# A nanobody against an archaeal protein tyrosine phosphatase

The surface this nanobody covers is an exposed helix, flanked by a glycine-containing loop with aromatic side chains and by a charged stretch leading into a strand. It belongs to a protein tyrosine phosphatase from *Candidatus* Prometheoarchaeum syntrophicum. All structures and binding effects here are computed, not measured, and may be mistaken.

Target: MGITMNRLKNAMDIGIVCIDNTKLSPVAAVLFRSYALQSNIPKVRDIQFYDAGYKRGGEVANSAKGFLQTQGFGTTYMLESRRIDKQWIKSKDIILTMDKFIKRDIIYDYPLVHQDLKEKVFTLTEIAGIQEKIRDPGENYEEDLDSVFLLIDKCCKKIIKKLEQAN

Starting nanobody: QVQLVETGGGLVQAGGSLRLSCAASGNYFSIFFMGWFRQAPGKQRELVAAIFEFMPPLYADSVKGRFTISRDNTKGSVYLQMNSLKPEDTAVYYCAAFEFQHGGKIERYWGRGTQVTVSS

In silico complex, binder last:
Amino acid sequence: MGITMNRLKNAMDIGIVCIDNTKLSPVAAVLFRSYALQSNIPKVRDIQFYDAGYKRGGEVANSAKGFLQTQGFGTTYMLESRRIDKQWIKSKDIILTMDKFIKRDIIYDYPLVHQDLKEKVFTLTEIAGIQEKIRDPGENYEEDLDSVFLLIDKCCKKIIKKLEQAN
Amino acid sequence: QVQLVETGGGLVQAGGSLRLSCAASGNYFSIFFMGWFRQAPGKQRELVAAIFEFMPPLYADSVKGRFTISRDNTKGSVYLQMNSLKPEDTAVYYCAAFEFQHGGKIERYWGRGTQVTVSS
């Protein structure tokens, strides 16, 4: 079930996956990059973070941009949205999903791509050690996304600490 | 490509002040992070102070209230005013600038460093 210390120690390319890459994974990627770049552990500062959607890519939503702007980030952190594919999955050392359903579906849909997918695909909260669940609305309207973004922020901080501790 | 040149280091007695300057040259208009790191002998390079785009400046706890970072975007320069210096501030100070590149990768540019030595 849990991620190995060796994988945490050696990870350099970390993927972050939500349903459509318009809200949750773009926010998580910016937060991860910010906290990693501030780390006093050189290896952690070098980690690269990549966001993508499980079902599709799309334009980054105004709710995600608005939250990030209140945290002091401009739009220069926002990547072109994209969907995961076989090569994207293969190139990541760890893949963090917003919920257990995306985790399950990646492992199911790509079993011939990687023998070790169960060893590198985890939910964000599972790695953070947080019991609360992230609810990913996809393209649907969700009026309380700020609370979800704040939970993601908490997870990002805890995961960066885990990466530092492994190094 | 971005090149960074630090100036302003030197020897100073405890309680004194120094002002570090970092001049950026090249294509620096896509830099989203500029700041100062320091490395004491036998230690890893640590963050001292930084400016993200619209955020208030960030400071290491050990320098809060004593150091002030500022930025001149028209010149691509960043400055570190260091007051109330202590012997434990002795280190090589590096200017850093981080650029968000096409494809999602962050490029990191470092200056050569400037020595700050604080004697007691």

Numbering runs sequentially along each chain rather than following an antibody scheme. Every swap is in the binder, whose recognition loops are CDR1, CDR2 and CDR3. Each step modifies the running best and is compared with it.

## The helix and its neighboring loop

Step 1, F52A+L58R+G104N, ranks worse. In the starting design, CDR2's Phe52 rests against target Ser34, Gln38 and Phe73, and Leu58 also meets Gln38, while CDR3's Gly104 only grazes the surface. The variant has no reliable placement, so its contacts are unknown. Losing the ring at 52 is a plausible cause.

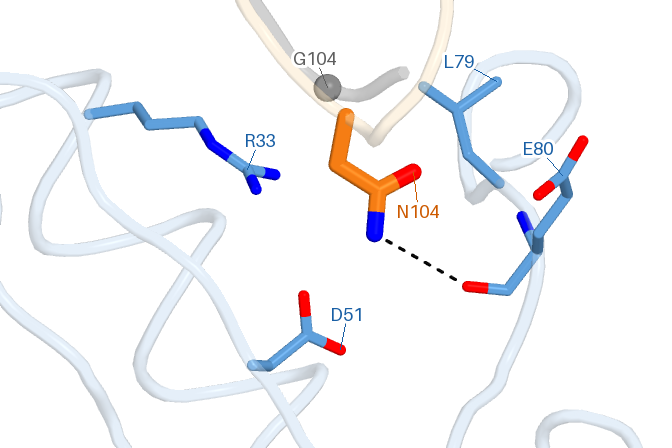
G104N near target Arg33, Asp51 and Leu79, with the old side chain gray, the new one orange and target residues blue, as in all close-ups. Throughout, dashed lines are the polar contacts of just the one model drawn; some don't hold up in repeat predictions, and the text doesn't count them.

Step 2, E53D+F100L+I106T, gives a predicted loss. Binder Glu53 hydrogen-bonds to target Thr76 and the Gly74 backbone. In CDR3, Phe100 lies against target Arg33, Tyr77 and Leu79, and Ile106 covers Arg33 and Leu37. The swaps shorten a polar reach and trim hydrophobic surface, and no dependable complex emerges.

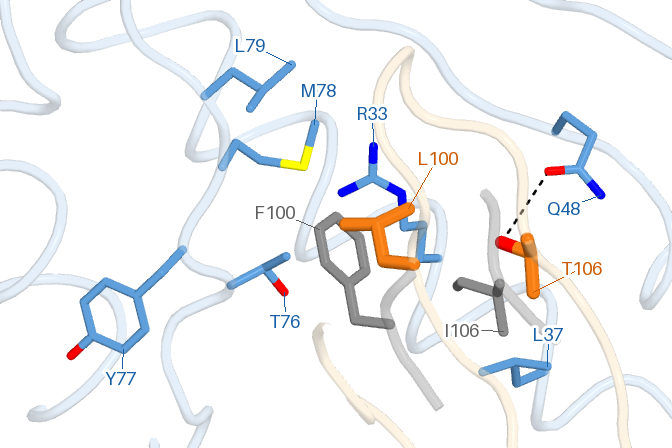
F100L and I106T beside target Arg33, Leu37, Gln48 and Tyr77.

With step 3, M55N+F98D, predicted binding is reduced. Binder Met55 lies on target Gly72 and Phe73, and binder Phe98 on Leu37. The new binding mode is uncertain, but a carboxylate against leucine would likely give up its water without gaining a polar partner.

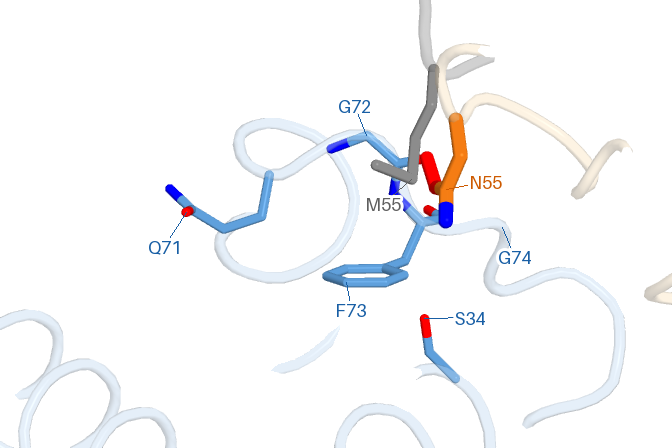
M55N by target Gly72 and Phe73.

## The charged stretch and the CDR2 contacts

Step 4, F100L+R108D, comes out behind in the prediction. Besides shrinking binder Phe100, it replaces CDR3's Arg108, which forms a salt bridge with target Asp46 and a hydrogen bond to the Arg45 backbone. The model cannot settle on a pose. Aspartate would put like charges together, which may explain the loss.

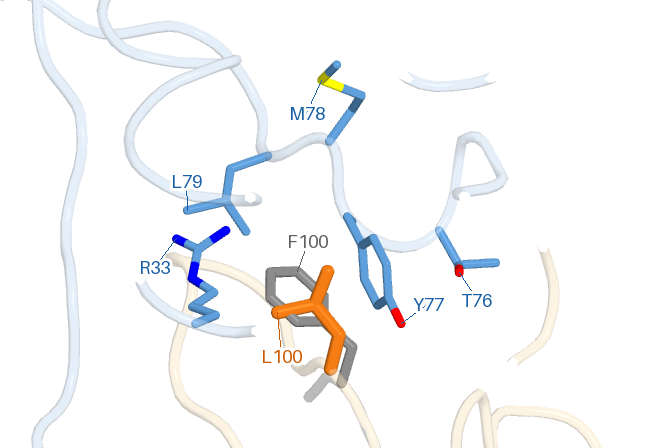
F100L near target Arg33 and Tyr77, with the variant laid onto the earlier design's pose.

Step 5, F52L+E53D, ranks worse, with no trustworthy geometry to inspect. Leucine keeps binder position 52 hydrophobic but lacks a flat ring to set against target Phe73. Aspartate keeps the charge at 53 but may fall short of Gly74 and Thr76. Either could be responsible.

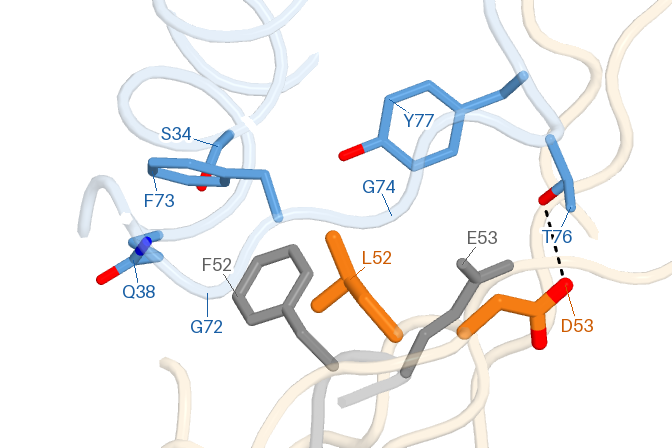
E53D and F52L facing target Ser34, Gln38, Phe73, Gly74 and Thr76.

For step 6, F52H+K105Q, the result is a predicted loss and an unresolved pose. CDR3's Lys105 only brushes target Gln48, so suspicion falls on position 52. Histidine is aromatic, but smaller and more polar than phenylalanine, and may suit the space beside target Phe73 less well.

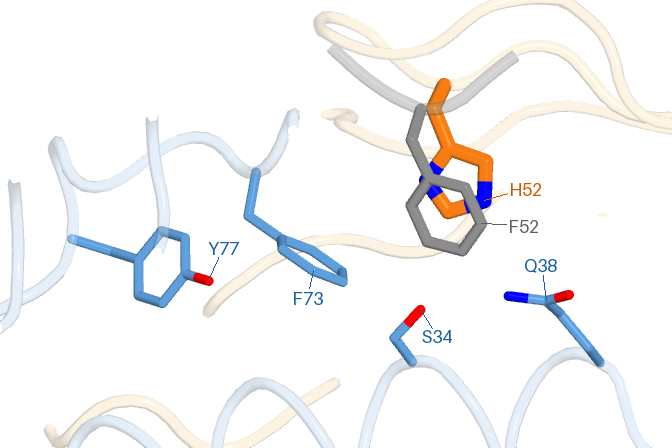
F52H among target Ser34, Gln38 and Phe73.

Step 7, E53G+K105R+R108S, reduces predicted binding. The swap at 105 preserves the charge, but the others remove the side chains that bond to the target's Gly74 loop and to Asp46. Losing both anchors could explain why the nanobody finds no convincing position. The starting design remains the running best.

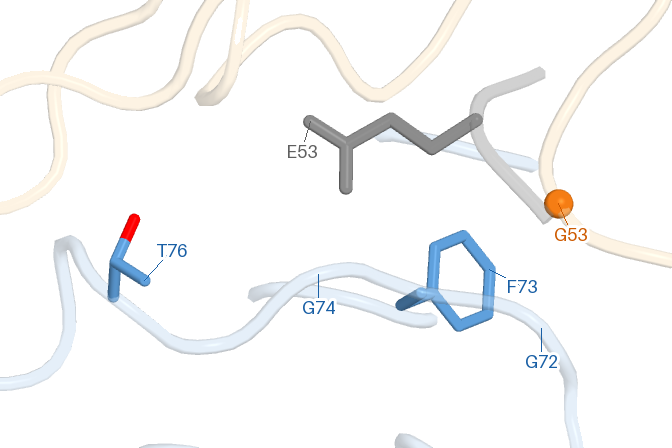
E53G beside target Gly74 and Thr76.

## The CDR2 tip and the strand beside CDR3

Step 8, F54N+L58R, ranks better and becomes the running best. Binder Phe54 lies on target Gly72 and Gly74, whereas Asn54 only skims them. Arg58 likewise touches Gln38 more lightly than leucine, and binder Glu53 loses its bond to the Gly74 backbone. These contacts do not explain the gain, though polar residues may suit these partly exposed positions. Since L58R also appears in step 1, a losing combination can contain a tolerable swap.

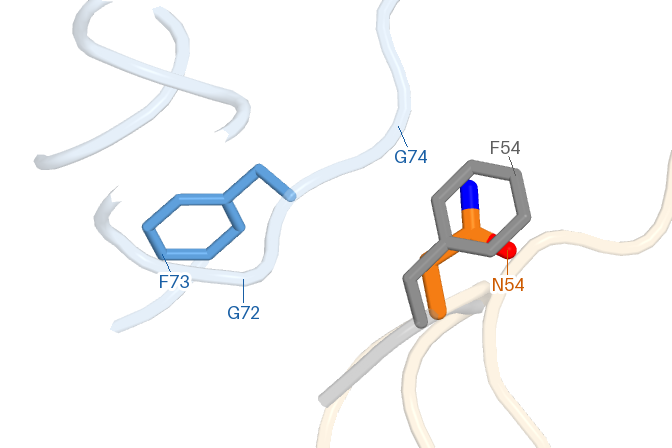
F54N next to target Gly72, Phe73 and Gly74.

Step 9, F100I+K105N+I106Q, falls behind in the prediction, and its docking is uncertain. Binder Phe100 meets target Arg33 and Tyr77, Lys105 is peripheral, and Ile106 covers Arg33 and Leu37 while its backbone bonds to Gln48. Glutamine could keep that backbone bond but is probably a poorer partner for leucine. Isoleucine's branching at 100 may also fit awkwardly.

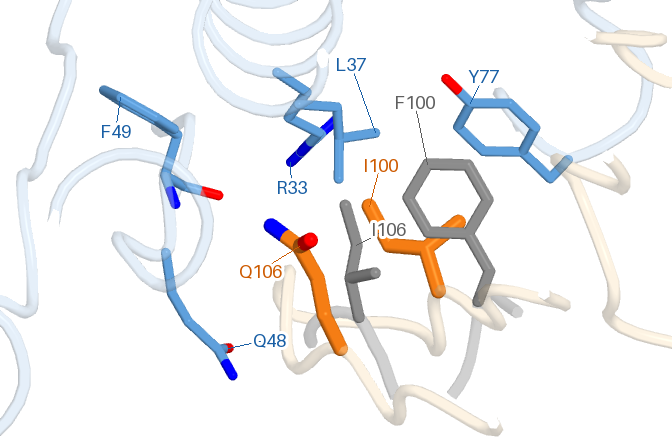
I106Q and F100I near target Arg33, Leu37, Gln48 and Tyr77.

Step 10, F52S+K105H, brings a large predicted loss and no credible pose. Binder Lys105 still has little contact to lose, whereas Phe52 sits against target Ser34 and Gln38. Small, polar serine would probably leave a gap over the helix.

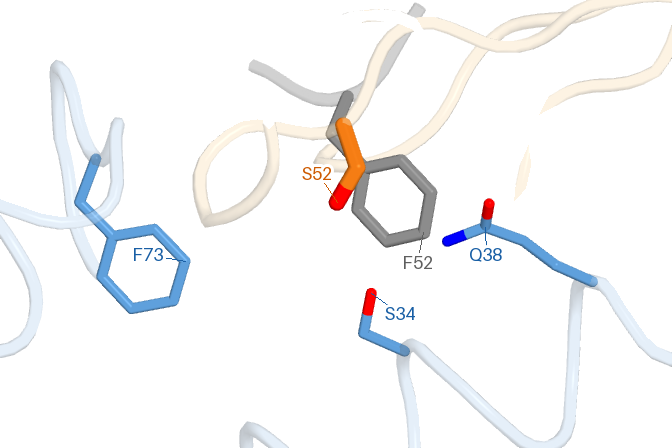
F52S opposite target Ser34, Gln38 and Phe73.

In step 11, P56V+G104N+K105R, predicted binding is improved, and all three swaps carry forward. CDR2's Val56 reaches target Gly72, where proline has no stable contact. Asn104 remains a glancing contact, but Arg105 lies along target Gln48 and hydrogen-bonds to Tyr50, plausibly helped by its broad guanidinium group.

Nearby contacts shift too. Binder Asn54 settles against target Gly72 and bonds to the Phe73 backbone, and Arg108 adds a bond to the Ile47 backbone. Binder Met55 leaves Gly72 and Phe73, and Glu53 releases Thr76. The credit belongs to the combination.

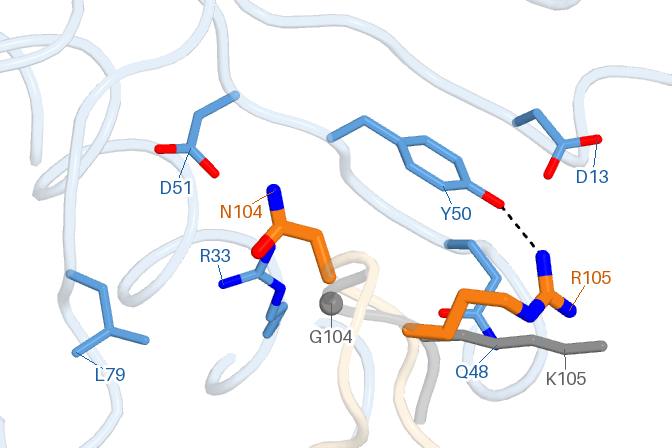
G104N and K105R near target Asp13, Arg33, Gln48, Tyr50 and Asp51.

## CDR1 and CDR3 along the helix

Step 12, F32I+F52M+R108K, ranks worse. CDR1's Phe32 now spans target Val30, Arg33, Leu37, Phe73 and Tyr77, but isoleucine keeps only Tyr77. Binder Met52 meets Gln38 instead of Ser34 and Phe73. Lys108 forms a salt bridge with target Asp46, yet lacks arginine's backbone bonds and sits near the positive Arg45. Binder residues 53, 54 and 56 also lose contacts with the target loop. Preserving hydrophobicity or charge seems insufficient when shape changes.

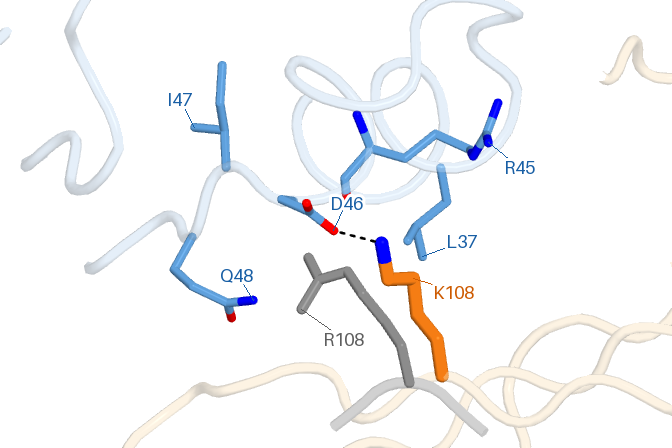
R108K beside target Arg45, Asp46 and Ile47.

Step 13, F100L+G103D, comes out ahead in the prediction and becomes the running best. Binder Leu100 touches target Arg33 as well as Tyr77, where phenylalanine by now reaches only Tyr77. CDR3's Gly103 grazes target Tyr50, and Asp103 has no lasting contact, but binder Arg105 gains a salt bridge to target Asp13, perhaps through a shift in CDR3. The losses with F100L in steps 2 and 4 may therefore reflect the accompanying swaps or the earlier background.

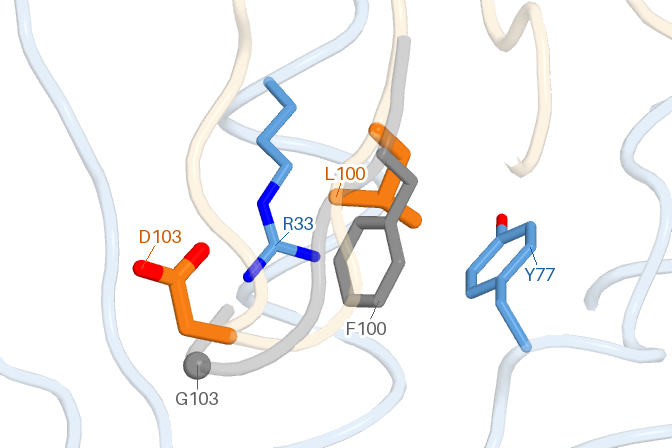
F100L and G103D, with target Arg33 and Tyr77.

Step 14, F33L+E53P, yields a predicted loss. CDR1's Phe33 rests on target Leu37, which leucine hardly reaches. Proline removes binder Glu53's contact with Gly74, including the backbone bond it has regained. Binder Phe32 also leaves target Phe73, and Asn54 loses a backbone bond to Gly72. A new bond from binder Asn104 to target Asp51 apparently cannot compensate.

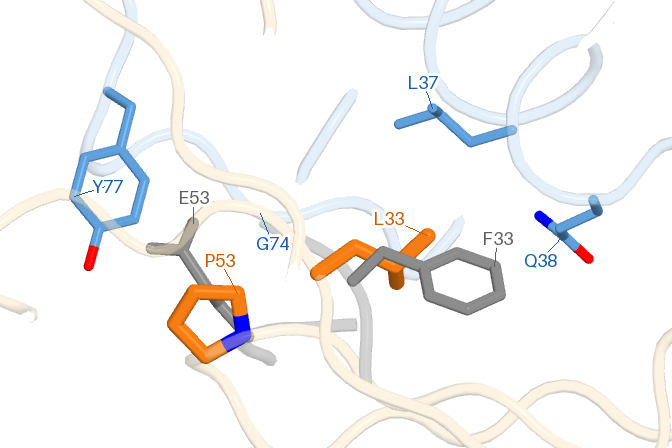
E53P and F33L near target Leu37, Gln38, Gly74 and Tyr77.

Step 15, I31A+F32L+E53P, ranks far worse. Binder position 31 has no persistent contact before or after. Leu32 trades phenylalanine's broad coverage of the helix and Phe73 for Tyr77 alone, and Pro53 only brushes Gly74 and Tyr77. The binder's Asn54, Arg58 and Arg105 lose their links to target Gly72, Gln38 and Asp13, respectively. The larger loss than in step 14, which shares E53P, suggests that Phe32 matters greatly.

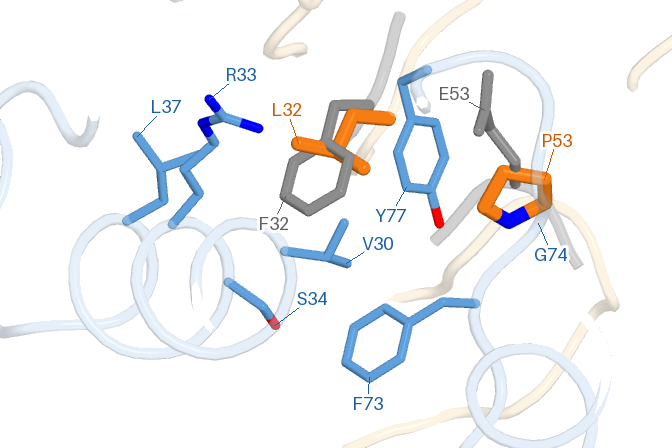
F32L and E53P facing target Val30, Arg33, Leu37, Phe73, Gly74 and Tyr77.

## The whole interface

The best design comes from step 13 and carries F54N+P56V+L58R+F100L+G103D+G104N+K105R. It ranks far better than the start, and its interface is predicted with confidence.

Final nanobody: QVQLVETGGGLVQAGGSLRLSCAASGNYFSIFFMGWFRQAPGKQRELVAAIFENMVPRYADSVKGRFTISRDNTKGSVYLQMNSLKPEDTAVYYCAAFELQHDNRIERYWGRGTQVTVSS

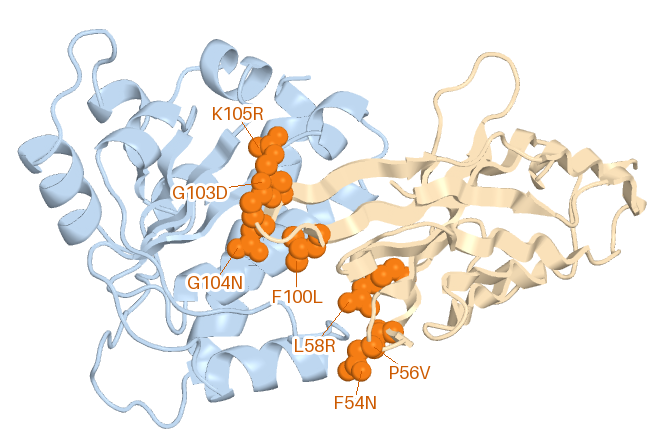
The final complex, target pale blue and binder pale orange, with side chains that differ from the start as orange spheres.

No swap is tested alone, so individual preferences are inferences. Over the target's helix and neighboring Phe73, the predictions favor phenylalanines at binder positions 32, 33, 52 and 98, with Leu100 and Ile106 covering Arg33, Tyr77 and Leu37. Framework Phe37 and Trp110 against target Arg45, and Leu47 against Gln38 and Asn40, contribute contacts but go untested.

Along the target's Gln71 to Gly74 stretch, the predictions favor binder Glu53, Asn54 and Arg58 for backbone hydrogen bonds, with compact Val56 beside Gly72. On the other flank they favor arginines: Arg105 for target Asp13, Gln48 and Tyr50, and Arg108 for Asp46 and the surrounding backbone.

The changes to avoid, judging by the predictions, are replacing the rings over the helix, putting polar groups against target Leu37, shortening binder Glu53 or making it proline, and replacing Arg108, even with lysine.